# Side-chain swaps in a minibinder against a DtxR family repressor

The starting design is a 63-residue, three-helix minibinder modelled against a largely helical surface of a DtxR family iron (metal) dependent repressor from Bacillota. All structures and outcomes here are computed, and none comes from measurement.

Target sequence: MLLGESLEDYLETIMVLSEKGDKVRSIDVAKMMGVSKPSVNKAVNNLKDRGLITQEVYGGITLTESGRKMGAMIFHRHTTITRFLIEVLGVSDDVAEKDACRIEHIISAETFTNIEKMIEEKSSES

Starting design: QVYLELYQLRQEHRRRAAAGEAGSDPELRRRLREARRASPELFRREYGSDAGAFMRELERQAR

Predicted complex (target, then binder):
């Protein structure tokens, strides 16, 4: 089940904030994304319903194992698209990172798999 | 743990790019390029499947 662009961004934000070592609070997410706290609460409830995060009584957010896998997939997808743009198409690093951010949320598994194949083929030619 | 470090590198790059400083840290750029190349093996080691297979399964479940 693929998340929409907004929920994927929320999940990535939660992963970034959790990298700082402590449980993530909704206010931290709201500040980082520049959105209202009610919008964050709606997204958090959706992620909880999907089993991607848990939330404590005091609001601390923790990724579940499924949430970490989904976040890792989203991260890896971004990384792979970025590599394709740079290594196969010759796009500059800065442009590739920006373009990958826009592409990653709409790409199908079929397209992604073929991108991976082209990167692997390009790497083996060197 | 290693994939979380990769995520931090990407987020730092995004922050610098937004501030107009994308080319100002060659070491960050180098680490990010290295991290990108390690990503497929990292995902497979951590989760026992590749990301493409995981994406296909998610798409199938959504129908």
């Amino acid at each position: 089940m693929l998340l929409g662009e907004s929920l994927e961004d929320y999940l990535e934000t939660i992963m970034v904030l959790s990298e700082k070592g402590d449980k993530v609070r909704s206010i931290d997410v709201a500040k980082m994304m520049g959105v209202s706290k009610p919008s964050v609460n709606k997204a958090v409830n959706n992620l909880k319903d999907r089993g991607l995060i848990t939330q404590e009584v005091y609001g601390g957010i923790t990724l579940t194992e499924s949430g970490r896998k989904m976040g890792a997939m989203i991260f890896h997808r971004h990384t792979t698209i970025t590599r394709f743009l740079i290594e196969v198409l010759g796009v500059s690093d800065d442009v590739a990172e920006k373009d990958a951010c826009r592409i990653e949320h709409i790409i199908s598994a079929e397209t992604f798999t073929n991108i991976e194949k082209m990167i692997e083929e390009k790497s083996s030619e060197s | 743990q290693v994939y979380l470090e990769l995520y931090q590198l990407r987020q730092e790059h995004r922050r610098r790019a937004a501030a107009g400083e994308a080319g100002s840290d060659p070491e960050l750029r180098r680490r990010l390029r290295e991290a990108r190349r390690a990503s497929p093996e990292l995902f497979r080691r951590e989760y026992g499947s590749d990301a493409g297979a995981f994406m296909r399964e998610l798409e199938r479940q959504a129908r």

Binder helix 1 lies across target M15, V16 and F75. Helix 2 follows the target helix from K69 to E87 and reaches the acidic D93 and E97, while helix 3 covers target M70, M73, A109 and F112. Each mutant is built on and compared with the working design, the best so far.

(1) R36->A/L58->Y. Binder R36 forms salt bridges with target D93 and E97, and L58 rests on target M70. The mutant ranks lower than the starting design. It cannot be placed reliably on the target. Losing the arginine's charge pairs is a plausible cause, although the two swaps are not separated.

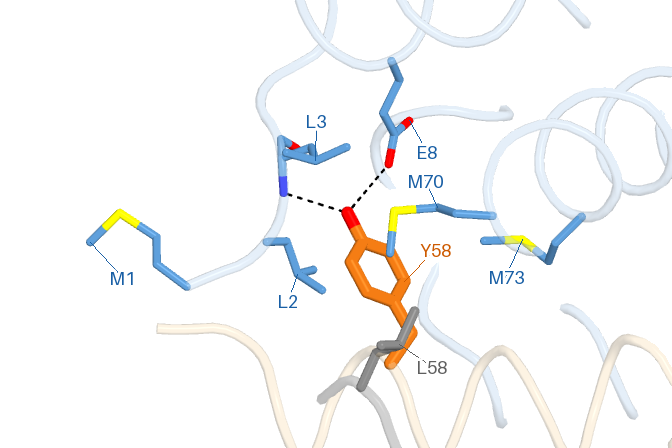
L58->Y, with the old side chain gray, the new one orange and target residues, including E8, M70 and M73, blue. Here and below, any dashes link polar atoms that lie close in one sampled model; only those that persist from model to model count as bonds in the text.

(2) L42->K/M55->Q. Binder L42 has no stable partner, and M55 lies against target M73, R77, A109 and F112. The modelled interface improves greatly, and this becomes the working design. K42 forms a salt bridge with target E19, while Q55 keeps the methionine's neighbors except F112. The added charge pair may help, as may a polar side chain beside target R77, but neither swap is tested alone.

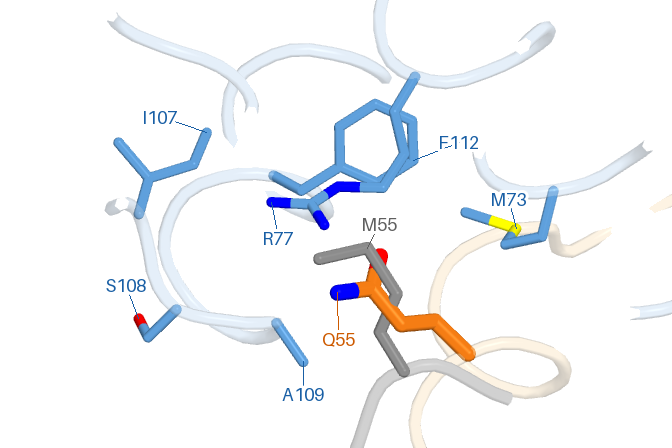
M55->Q beside target M73, R77, A109 and F112.

(3) R36->S/P40->Q/F43->S/A51->Y. Binder R36 pairs with target D93 and E97, P40 meets target H76 and T79, F43 covers target A72, M73 and H76, and A51 grazes target F112. The mutant is expected to be a much weaker binder. Q40, S43 and Y51 hydrogen-bond to target R83, H76 and R77, respectively. These bonds apparently cannot replace the lost salt bridges and aromatic packing.

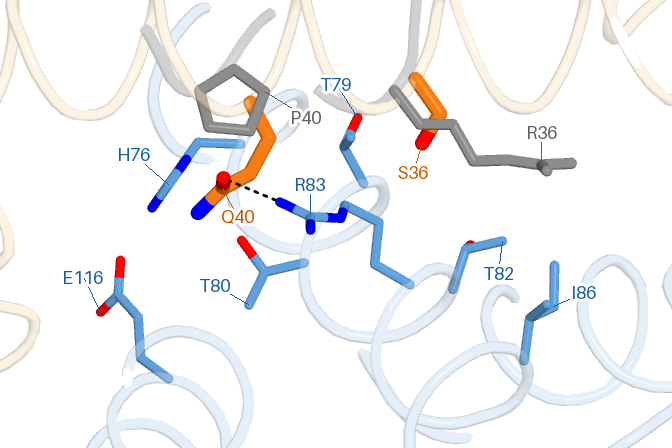
P40->Q and R36->S near target H76, T79, T82 and R83.

(4) H13->M/S39->Q/F43->L/F54->W. Binder H13 touches target D93 and D94, S39 skims target F75 and T79, and both phenylalanines contact target M73. The mutant ranks far lower. Q39 packs more closely and W54 keeps the old partners, but M13 nearly leaves the acidic patch and L43 retains only target H76. Uncovering target A72 and M73 may account for part of the loss.

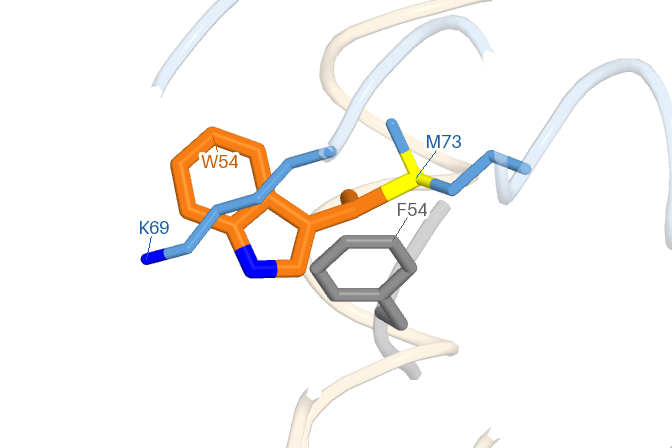
F54->W beside target K69 and M73.

(5) Y3->I/P40->H. Binder Y3 lies against target M15, E19 and F75, with a backbone hydrogen bond to E19, and P40 sits on target H76 and T79. The pair is predicted to weaken binding. I3 keeps the packing partners but not the backbone bond, binder L4 also loses its bond to target E19, and H40 reaches only target H76. The start of helix 1 seems less well seated.

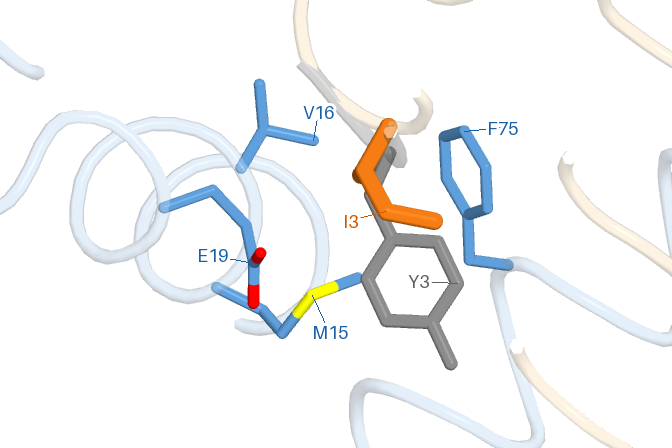
Y3->I among target M15, V16, E19 and F75.

(6) Q1->H/Y7->F. Binder Q1 touches target E19, while Y7 hydrogen-bonds to target T13 and nestles among V16, M32 and F75. The modelled interface deteriorates. H1 gains a bond to the backbone of target E19, and F7 keeps the nonpolar contacts but loses target T13. The missing hydroxyl is a likely cause.

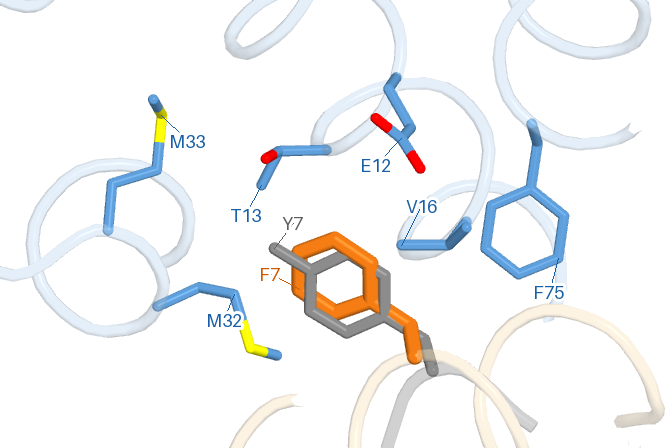
Y7->F among target T13, V16, M32 and F75.

(7) P40->H/A62->F. Binder P40 contacts target H76 and T79, and A62 touches target L2. The ranking is essentially unchanged, and the swaps are not kept. F62 spreads over target L7, E8, L11, L52 and M70, whereas H40 loses target T79 and binder K42 loses its salt bridge. The gains and losses may cancel.

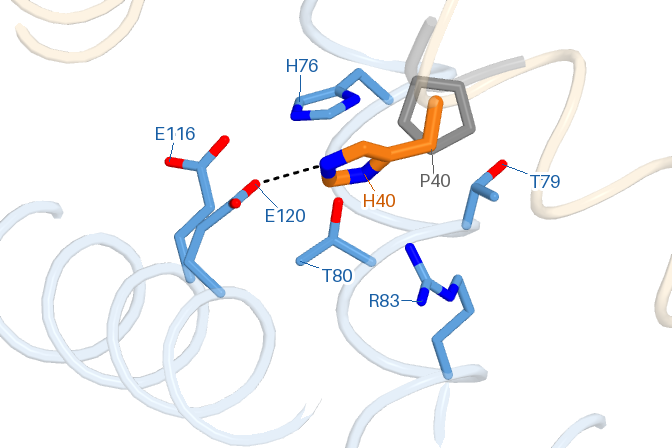
P40->H near target H76, T79 and R83.

(8) Y3->N/G52->A. Binder Y3 covers target M15, E19 and F75, and G52 sits at the fringe of target F112, T113 and E116. These swaps are expected to reduce affinity. N3 adds a hydrogen bond to target E19 but gives up M15, and A52 makes little contact. The small amide is probably a poor substitute for the ring's packing surface.

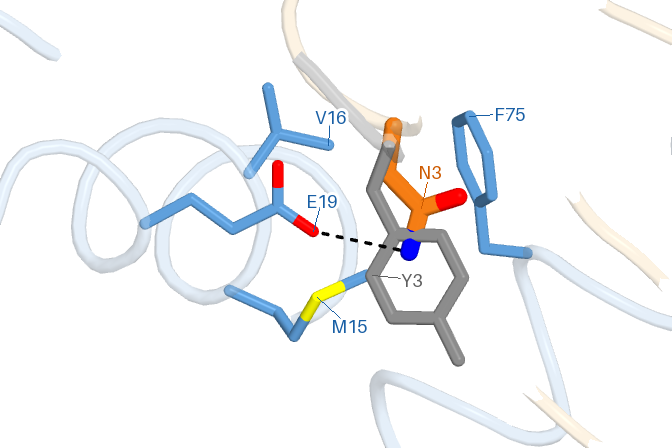
Y3->N beside target M15, V16, E19 and F75.

(9) L6->D/P40->A/K42->V/F54->L. Binder L6 rests on target F75 and T79, P40 on target H76 and T79, and F54 on target K69 and M73, while K42 pairs with target E19. The mutant ranks about level with the working design, which stays in place. D6 retains target F75, A40 and L54 make only glancing contact, and V42 has no partner. The contacts do not explain this tolerance, but the K42 salt bridge appears dispensable here.

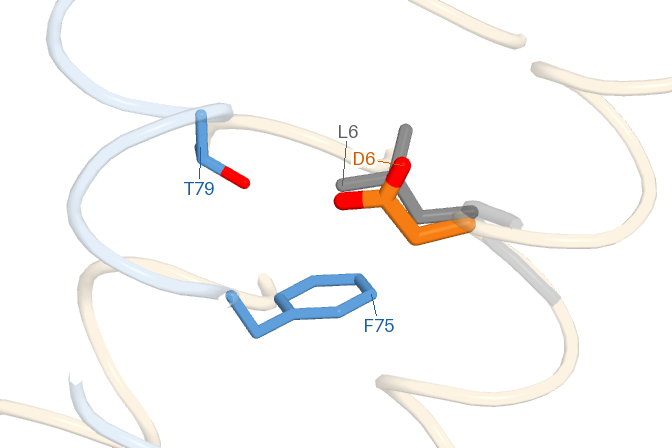
L6->D beside target F75 and T79.

(10) V2->T/Y7->R/A17->R/A51->V. The backbone of binder V2 bonds to target E19, Y7 fills the site at target T13, V16, M32 and F75, and both alanines are peripheral. Predicted binding weakens sharply. R7 and R17 form salt bridges with target E12 and D94, and V51 meets target M73 and F112, but T2 loses the backbone bond. Of the tyrosine's partners R7 keeps only V16, suggesting that a charge suits this mostly nonpolar site poorly.

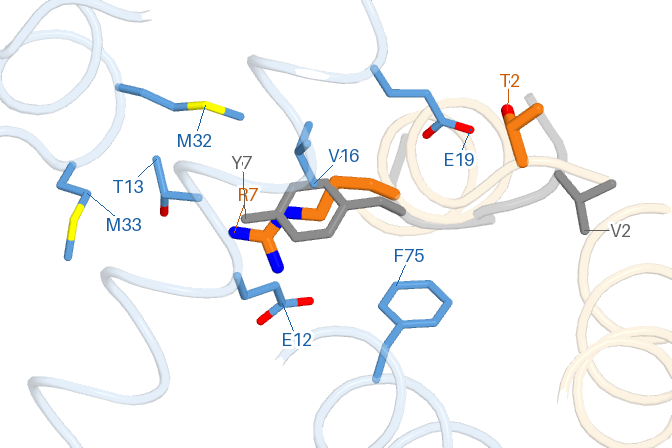
Y7->R and V2->T near target E12, V16, E19 and M32.

(11) Y7->W/F43->Y. Binder Y7 hydrogen-bonds to target T13, and F43 lies over target A72, M73 and H76. The modelled interface deteriorates markedly. W7 still meets target V16, M32 and F75 but loses T13, and Y43 keeps the old neighbors. The lost bond may matter, and either larger side chain may fit its site badly.

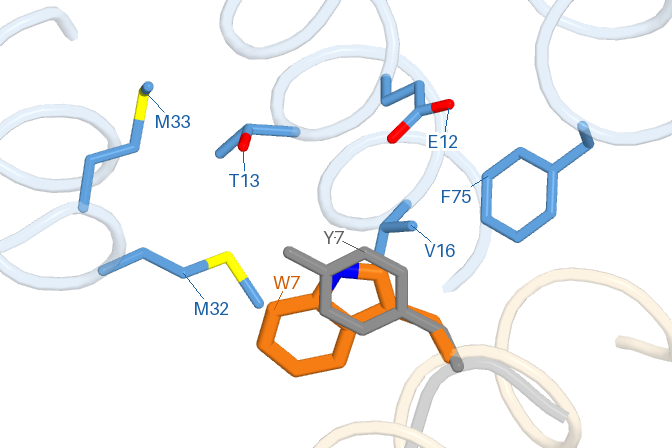
Y7->W among target T13, V16, M32 and F75.

(12) R37->E/S39->E/A51->P/F54->L. Binder R37 pairs with target E87 close to R83, S39 and A51 make light contact, and F54 lies on target K69 and M73. A weaker binder is expected. E39 bonds to target H76 and P51 gains packing, but E37 now faces the like charge of target E87, and L54 hardly reaches its partners. Repulsion and a proline within helix 3 are both possible causes.

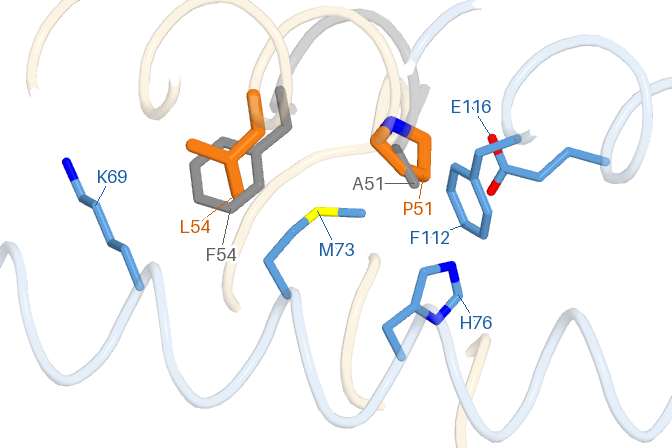
A51->P and F54->L near target K69, M73, H76 and E116.

(13) V2->N/Y3->F/L4->V/K42->Y. All four binder residues engage target E19, the first three by backbone hydrogen bonds and K42 by a salt bridge. The mutant ranks far below the working design. F3 and V4 still contact target M15 and V16, respectively, but all those polar links disappear. A carboxylate suits the free backbone amides at the start of a helix, so losing that arrangement is probably costly.

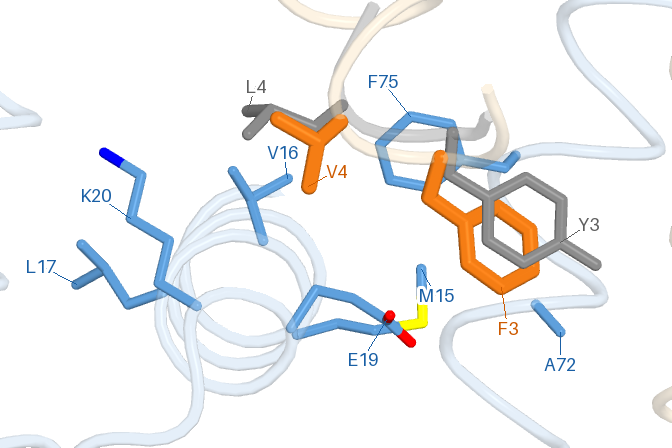
Y3->F and L4->V near target M15, V16, E19 and K20.

(14) Q11->L/A51->S/Q61->E/A62->V. Binder Q11 bonds to the backbone of target M32, A51 grazes target E116, Q61 has no lasting contact, and A62 touches target L2. The set is predicted to strengthen binding and enters the working design. L11 stays against target M32, S51 bonds to target E116, E61 bonds to target S66 and pairs with K69, and V62 meets target L52 and M70. Firmer attachment of helix 3 is the likely benefit, though no single swap can be credited.

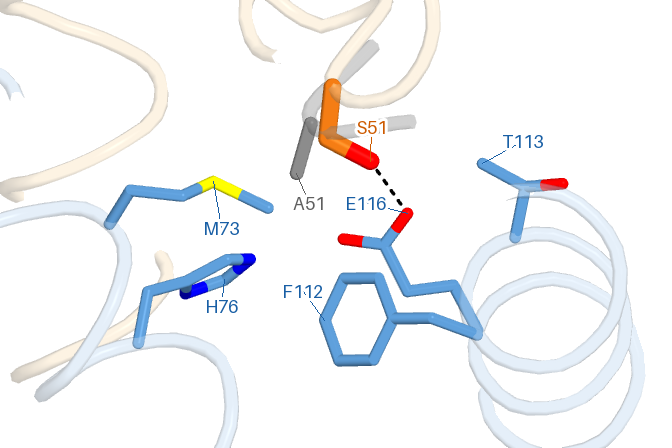
A51->S near target M73, H76, F112 and E116.

(15) R14->M/R44->M/Y47->F/L58->Y. Binder R14 and R44 make little or no contact, Y47 rests on target K69 and A72, and L58 on target K69 and M70. Expected affinity falls steeply. Neither methionine engages the target, F47 keeps the same partners, and Y58 trades target K69 for I74 and a bond to E8. Binder Y7 also loses its bond to target T13, so the bulkier residue at 58 may shift the whole binder.

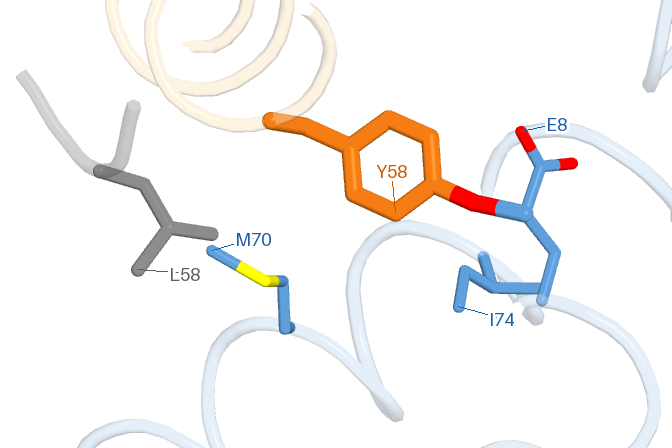
L58->Y near target E8, M70 and I74, with the old binder laid onto the new pose.

(16) R10->F/K42->N/F43->K/E61->D. Binder R10 bridges target E12 and E97 and bonds to H78, K42 and E61 pair with target E19 and K69, and F43 covers target A72, M73 and H76. This combination ranks much lower. Its placement is too uncertain to assign contacts. Removing the arginine from an acidic site and putting a charge on a nonpolar patch could each contribute.

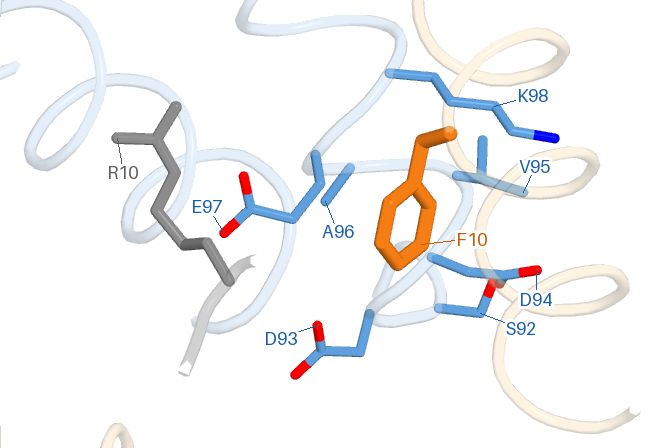
R10->F near target D93, D94 and E97, with the mutant laid onto the earlier design's pose.

(17) Y47->K/S51->R. Binder Y47 lies against target K69 and A72, and S51 bonds to target E116. The swaps are predicted to weaken binding greatly. No dependable binding geometry emerges. In the previous arrangement the new positive charges would lie near target K69 and R77, so repulsion is a possible reason.

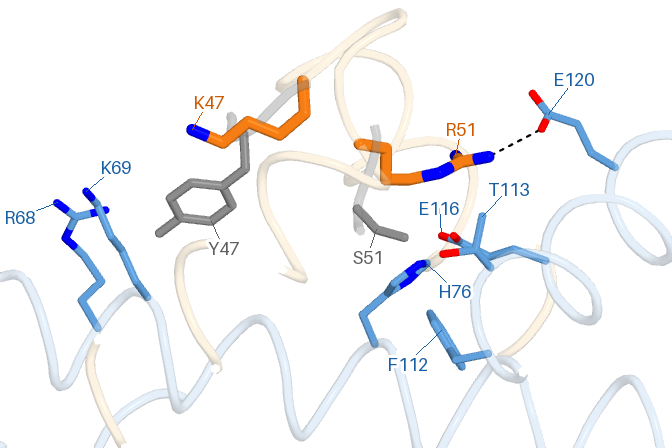
S51->R and Y47->K with target K69, H76, F112 and E116.

The best design overall is mutant 14, which combines L42->K/M55->Q with Q11->L/A51->S/Q61->E/A62->V. It ranks far higher than the starting design, and its interface is predicted with confidence.

Final design: QVYLELYQLRLEHRRRAAAGEAGSDPELRRRLREARRASPEKFRREYGSDSGAFQRELEREVR

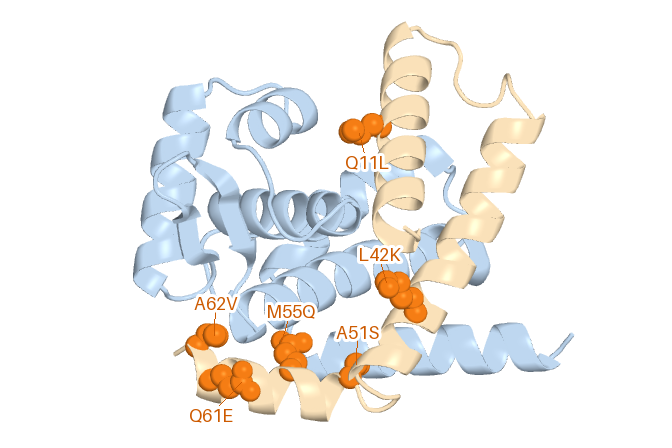
The final complex, with the target pale blue, the binder pale orange and the side chains that differ from the start as orange spheres.

Against this target, the predictions favor aromatic packing flanked by matched charges, although every mutant combines swaps and individual roles remain inferred. On helix 1, they favor backbone bonds from binder residues 2 to 4 to target E19, tyrosine at 3, and tyrosine at 7, where the ring packs and the hydroxyl can reach target T13. Arginines at binder 10 and 36 suit the acidic target residues E12, D93 and E97, while phenylalanine at 43 and tyrosine at 47 cover the surface around target A72. Helix 3 does best with serine at 51, glutamine at 55 and glutamate at 61, facing target E116, R77 and K69, and with leucine at 58 and valine at 62 over target M70.

Binder positions 6, 40, 42 and 54 tolerate change in at least one combination. The changes to avoid are those that accompany predicted losses: replacing binder Y3, Y7 or F43, even with similar residues, removing R10 or R36, enlarging L58 to tyrosine, and placing like charges beside target E87 or K69.